Side-chain changes in a minibinder against a response regulatory domain

Target, a response regulatory domain-containing protein (possibly one domain of it): MRILVVDDDPLAGELVGAVLEDAGHDIVLAGNAMEALDALEAPDGKIPDLIISDMHMPVVSGIDLFRTLRDQNLDIPFLLLTGDDPAGLWAEEPRLTGCLMKDAALEDVLPQAVADLPNR

Starting binder, 67 residues: PSKIERALMQLAAKMMENLMERAEEIKEMGSAGGNYERKRRQLKEDIEYFKDYMRKLGEYLERKANQ

In silico complex, binder last:
């Protein structure tokens, strides 16, 4: 898959990207919502198949990004990473493709969670 | 405008709303509030983030006009 990873912490984004590259995915990193939306313009026609975004970013949250994409009918699957109560957050926004805990187990869980996603 | 252009504008609006609400909150708490200086500093940093976002948005719009 071609996966867009959005995280304002460059070390966290690189870690998520490396884990998924090792699983055989093609990774695009974005450090903010502007970079993420720029990547989605995809002038080469290679639109990401999946977005994985951190919940916490300056001024605009991962959920703000998600809702903005859906408001504009951009229906790319979207996984949210959060350090706090992913089940509660997913219940609040059930249109998310998934919501995962951003903890020490993430690198073990993330490749299978991506592999288990339904096709678009 | 394209779907991406609309999304960029919508995010700018969300940022502006967030910043305006935080500025009003700081004004209401006043300098006697326990977290006043920390919140002021955080708001100043986030305003700079917003300025950078708007600058990049302007550059994006210029590129689109030159296509």
């Amino acid at each position: 898959m071609r996966i867009l990873v959005v995280d304002d912490d460059p070390l966290a984004g690189e870690l998520v990207g490396a884990v998924l590259e090792d699983a055989g995915h093609d990774i695009v990193l974005a450090g903010n919502a502007m970079e993420a939306l720029d990547a989605l313009e995809a002038p080469d026609g290679k639109i990401p198949d999946l977005i994985i975004s951190d919940m916490h970013m300056p001024v605009v949250s991962g959920i703000d990004l998600f809702r903005t994409l859906r408001d504009q009918n951009l229906d790319i699957p979207f996984l949210l990473l959060t350090g706090d109560d992913p089940a509660g957050l997913w219940a609040e926004e059930p249109r998310l493709t998934g919501c995962l805990m951003k903890d020490a187990a993430l690198e073990d869980v993330l490749p299978q969670a991506v592999a288990d996603l339904p096709n678009r | 405008p394209s779907k991406i252009e609309r999304a960029l504008m919508q995010l700018a609006a969300k940022m502006m709303e967030n910043l305006m609400e935080r500025a009003e909150e700081i004004k209401e708490m006043g300098s006697a509030g326990g977290n006043y200086e920390r919140k002021r500093r955080q708001l100043k940093e986030d305003i700079e983030y917003f300025k950078d976002y708007m600058r990049k948005l302007g550059e994006y719009l210029e590129r689109k006009a030159n296509q």

The target site has a nonpolar middle, formed by Ala33, Met34 and Leu37 on a helix and Pro58, Val59 and Val60 on a loop. Around it lie the polar Asp38, Glu41, Asp64, Thr68, Asp71 and Gln72. The binder covers this surface with two helices.

All structures and effects on binding here are computed, not measured, and reflect how a structure prediction model judges the interface. Each mutant is made from the running best and compared with it.

What happens with I4V in the binder's first helix and K56Q in its second?

Result: The pair is predicted to stabilize the complex and is carried forward. Val4 keeps isoleucine's contacts with target Leu37, Leu40 and Glu41, and Gln56, like lysine, lies against target Met34. Binder Ser2 and Arg6 gain hydrogen bonds to target Glu41 and Gln72, respectively. Neither change can be credited alone.

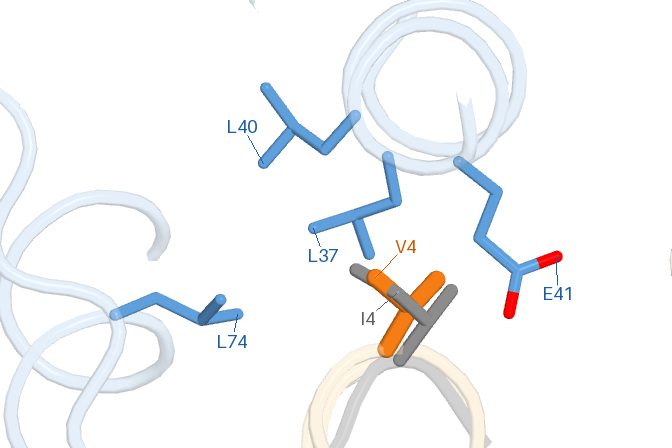
I4V beside target Leu37, Leu40 and Glu41, with the old side chain gray, the new one orange and target residues blue. These views use one predicted model apiece and draw its polar contacts as dashes; only those that persist from model to model count as bonds in the text.

How does L8I, in the first helix, fare?

Result: The calculation favors it, and it joins the running best. Both isomers touch target Met34 and Leu37. Binder Tyr53 gains contact with target Ala33, while binder Val4 and Ala7 leave target Leu37. Branching nearer the backbone may adjust the fit, but the contacts offer no clear explanation.

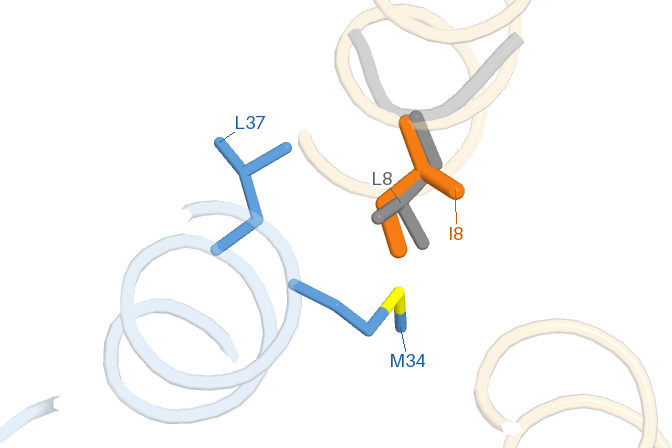
L8I with target Met34 and Leu37.

What does K14F do further along that helix?

Result: Predicted stability is about the same, so Lys14 stays. The lysine only grazes target Val60, Asp64 and Thr68. Phenylalanine rests against that aspartate, probably an unrewarding partner for a nonpolar ring.

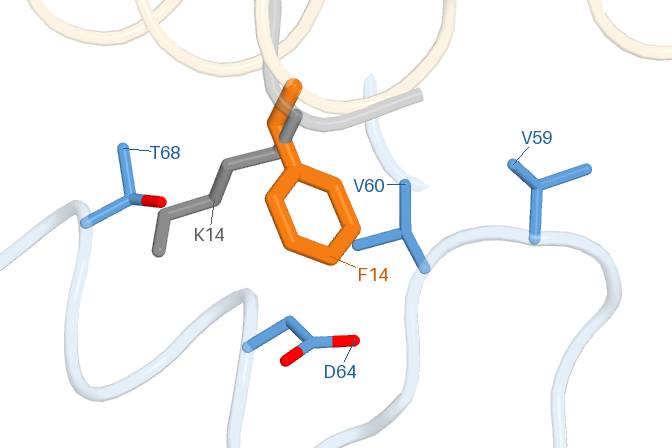
K14F with target Val60, Asp64 and Thr68.

And K14G together with Y49L in the second helix?

Result: This mutant is strongly disfavored. Gly14 has no lasting target contact, and Leu49 keeps target Pro58 but loses the tyrosine's reach to Asn32 and Val59. Poorer coverage of the loop could be responsible, as could glycine's tendency to loosen a helix.

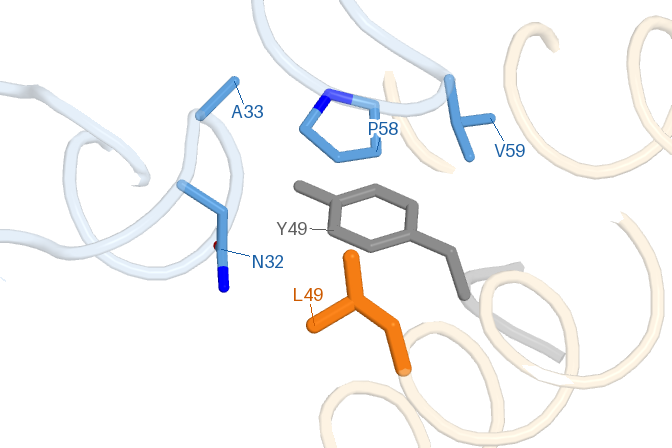
Y49L with target Asn32, Pro58 and Val59.

What follows from L57F in the second helix?

Result: It is predicted to stabilize the complex and becomes part of the running best. Leu57 hardly reaches target Met34, whereas Phe57 settles against it, and binder Lys14 gains contact with target Val60 and Asp64. The larger ring plausibly fills space beside the methionine, whose sulfur pairs well with aromatic groups.

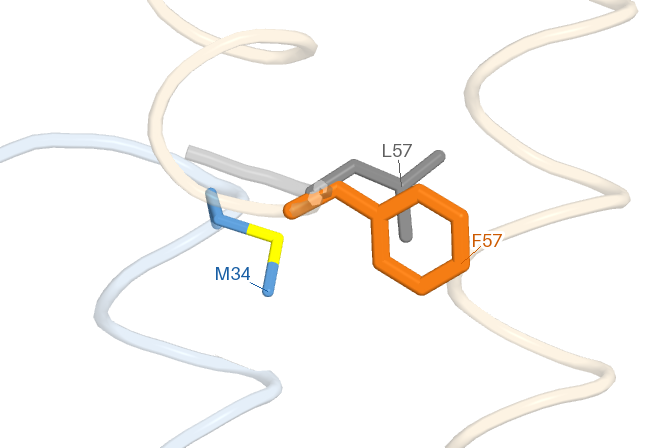
L57F with target Met34.

What about the same substitution in the first helix, L11F?

Result: The calculation is indifferent, and Leu11 is kept. Leucine sits among target Val60, Asp64, Leu65 and Thr68; phenylalanine keeps these and adds Ala33. Binder Lys14 loses its packing against the target, which may offset the gain.

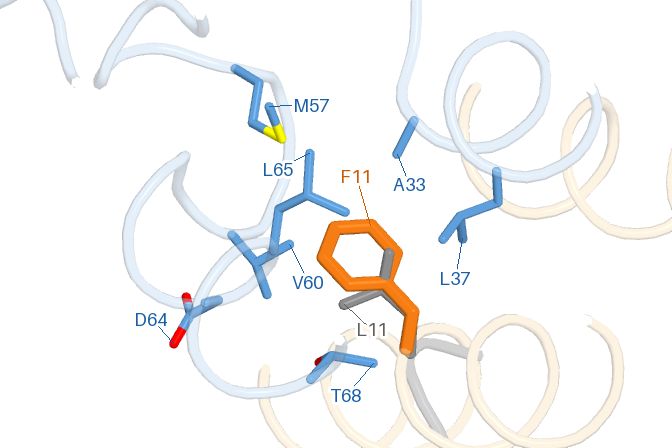
L11F with target Ala33, Val60, Leu65 and Thr68.

How does L11Q compare?

Result: A large destabilization is predicted. Gln11 touches target Ala33 and Val60 and hydrogen-bonds to Thr68, but gives up Asp64 and Leu65. The new bond probably cannot repay the cost of taking an amide out of water into a largely nonpolar pocket.

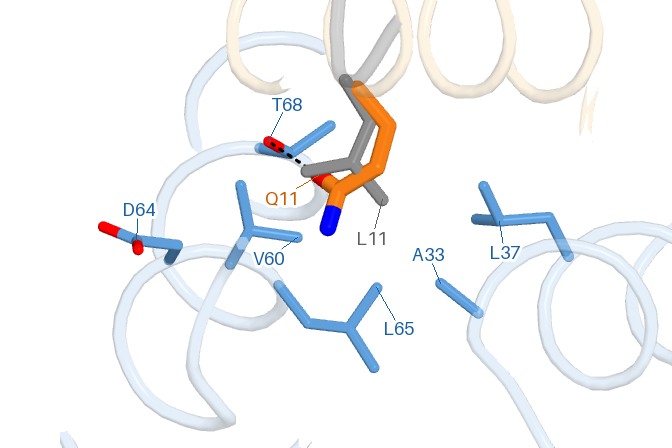
L11Q with target Ala33, Val60, Leu65 and Thr68.

What if the first helix carries A7L and Q10D?

Result: The calculation disfavors the pair. Ala7 touches only target Gln72, while Leu7 also reaches Leu37, Thr68, Leu69 and Leu74. Asp10 keeps glutamine's hydrogen bond to target Gln72 but loses the bond to Asp71 and the contact with Thr68. Repulsion between the aspartates or crowding by leucine may outweigh the added packing.

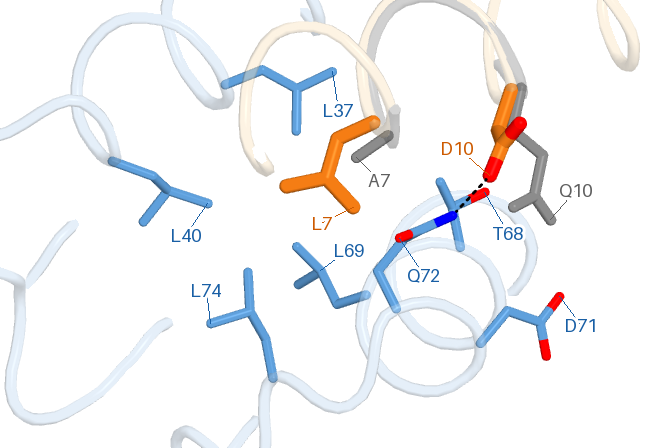
A7L and Q10D with target Leu37, Thr68, Asp71 and Gln72.

What is the effect of Y53L in the second helix?

Result: It is predicted to destabilize the complex greatly. Tyr53 spans target Ala33 and Met34, but leucine reaches only the methionine. Binder Tyr49 also loses its hydrogen bond to the backbone of target Ala33. A short, branched side chain seems a poor substitute for the broad ring.

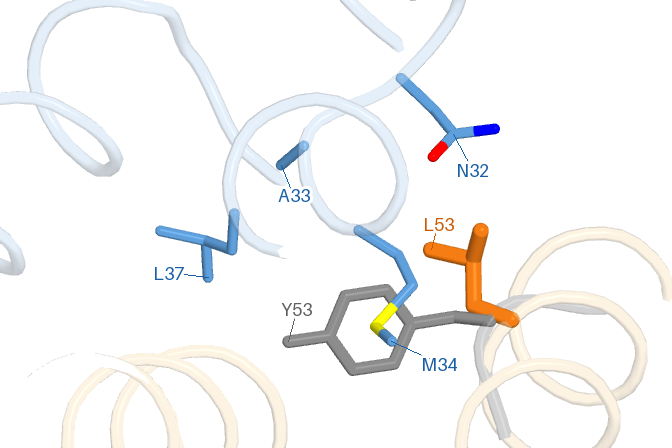
Y53L with target Ala33 and Met34.

And Y53M at the same position?

Result: This is disfavored, though less severely. Met53 touches target Asn32 and Met34, yet misses Ala33, and the hydrogen bond from binder Tyr49 is again absent. A longer, flexible chain may fill the ring's space better than leucine does.

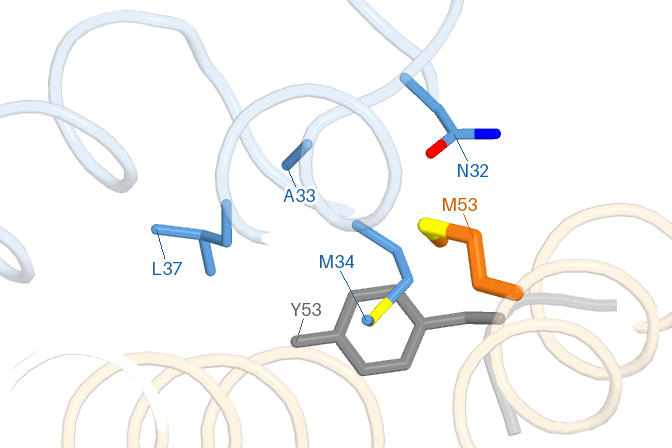
Y53M with target Asn32, Ala33 and Met34.

What do I8K and M15Q do in the first helix?

Result: Together they are strongly disfavored. Lys8 retains target Met34 and Leu37 and adds salt bridges to Asp38 and Glu41. Gln15, like methionine, meets target Val59 and Val60. Both put polar groups on nonpolar surface, which likely costs more than the salt bridges return.

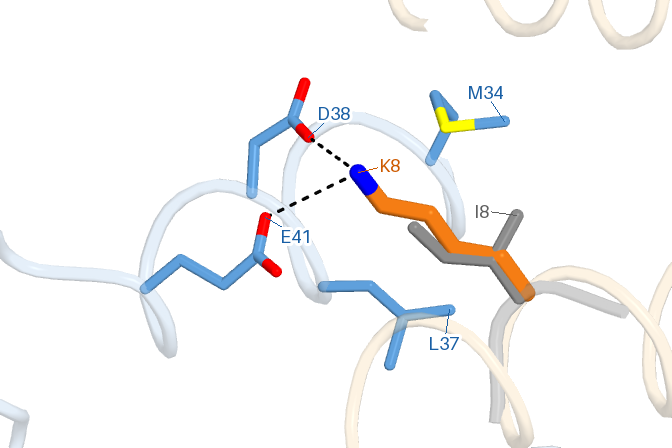
I8K with target Met34, Leu37, Asp38 and Glu41.

How does I8Q fare alongside Y53F?

Result: The predicted complex is much less stable. Gln8 keeps isoleucine's partners and adds a hydrogen bond to target Asp38, while Phe53 holds target Met34 but loses Ala33. The cause could be polarity at binder position 8, the missing tyrosine hydroxyl, or both.

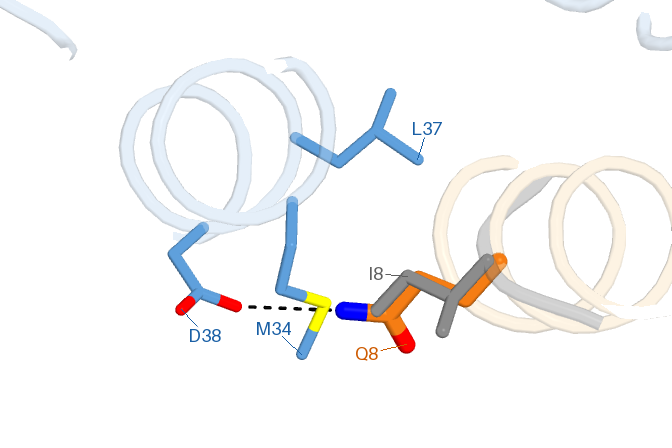
I8Q with target Met34, Leu37 and Asp38.

What comes of Y60R, late in the second helix?

Result: The calculation heavily disfavors it. Tyr60 lies against target Met34 and Glu41 and hydrogen-bonds to the latter. Arginine trades all this for a salt bridge to target Asp38, and binder Ile8 loses target Met34 as well. Charge pairing apparently cannot replace a ring that both packs and bonds.

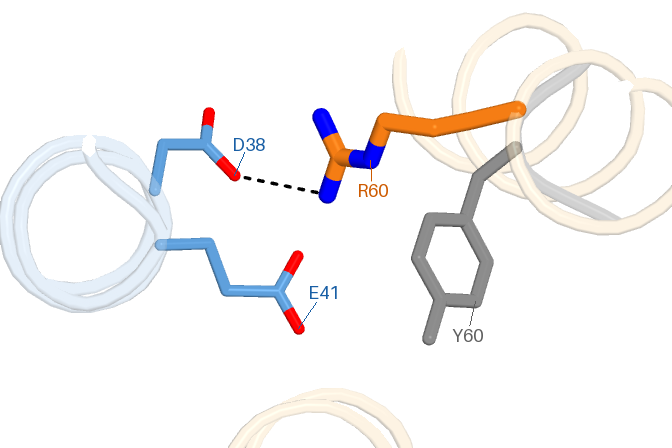
Y60R with target Asp38 and Glu41, the old binder laid onto the new pose.

What happens when A7L is combined with Y53F?

Result: The mutant is predicted to be far less stable on the target. Leu7 adds target Leu37, Thr68 and Leu69 to alanine's contact, and Phe53 keeps target Ala33 and Met34. Binder Lys3 loses its hydrogen bond to the backbone of target Asn73, as in the other A7L mutant, so leucine may displace the start of the helix. Neither change is tested alone, leaving the cause open.

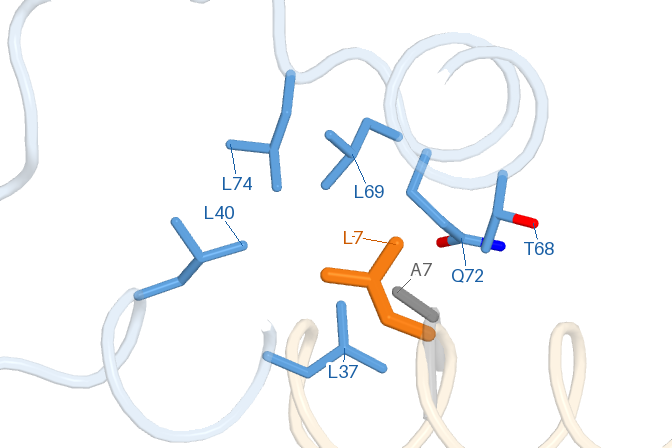
A7L with target Leu37, Thr68, Leu69 and Gln72.

What does L11V do?

Result: Predicted stability hardly moves, and the running best stands. Valine keeps target Val60 and Thr68 but not Asp64 or Leu65. With valine, leucine and phenylalanine comparable and glutamine far behind, nonpolar character seems to matter more here than size.

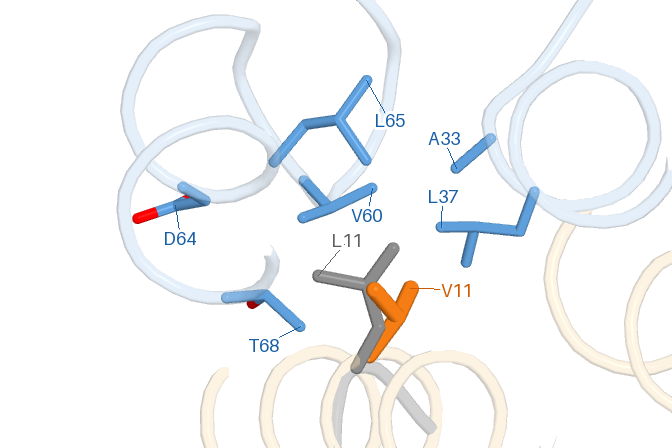
L11V with target Val60, Asp64, Leu65 and Thr68.

How about R6M, early in the first helix?

Result: The change is about neutral in the calculation, so Arg6 remains. Either side chain leans on target Gln72, suggesting that the positive charge contributes little.

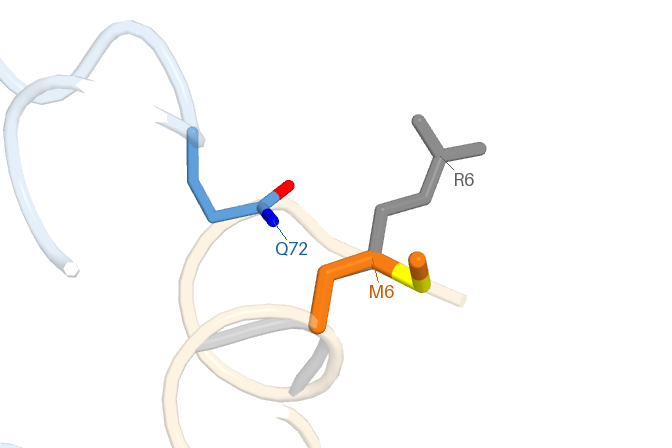
R6M with target Gln72.

What is the effect of L19R, further along that helix?

Result: It is predicted to destabilize the complex sharply. Leu19 touches target Val59, while arginine finds no steady partner, and binder Ser2 loses its hydrogen bond to target Glu41. The leucine probably completes a nonpolar cover over the valine that a charged group cannot supply.

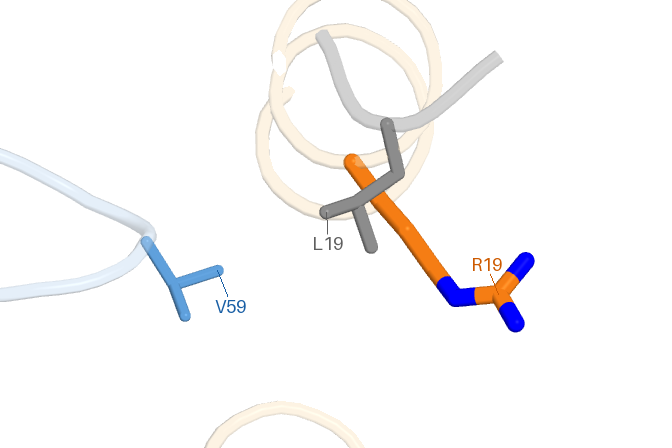
L19R with target Val59.

The overall best design carries I4V, L8I, K56Q and L57F. The calculation strongly favors it over the start, and its interface is predicted with confidence.

Its sequence: PSKVERAIMQLAAKMMENLMERAEEIKEMGSAGGNYERKRRQLKEDIEYFKDYMRQFGEYLERKANQ

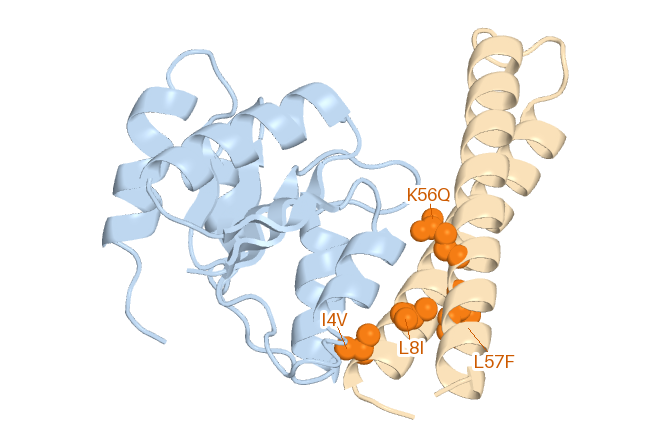
The final complex, with the target pale blue, the binder pale orange and the side chains that differ from the start as orange spheres.

What does this target want from a binder? The predictions favor nonpolar cover for the middle of the site. Around target Met34, they prefer isoleucine at binder position 8 and the rings of Tyr53, Phe57 and Tyr60, the last also bonding to target Glu41. Along the target's Val59 and Val60, they favor binder Leu19 and a nonpolar residue at position 11, where size is flexible. Binder Ala7, Gln10, Met15 and Tyr49 also look worth keeping, though that evidence comes only from paired changes. Binder positions 6 and 14 each tolerate a nonpolar replacement.

The predictions disfavor replacing the ring at binder position 53 with a nonaromatic chain, and they disfavor trading nonpolar packing for polar or charged groups, even when a new hydrogen bond or salt bridge appears.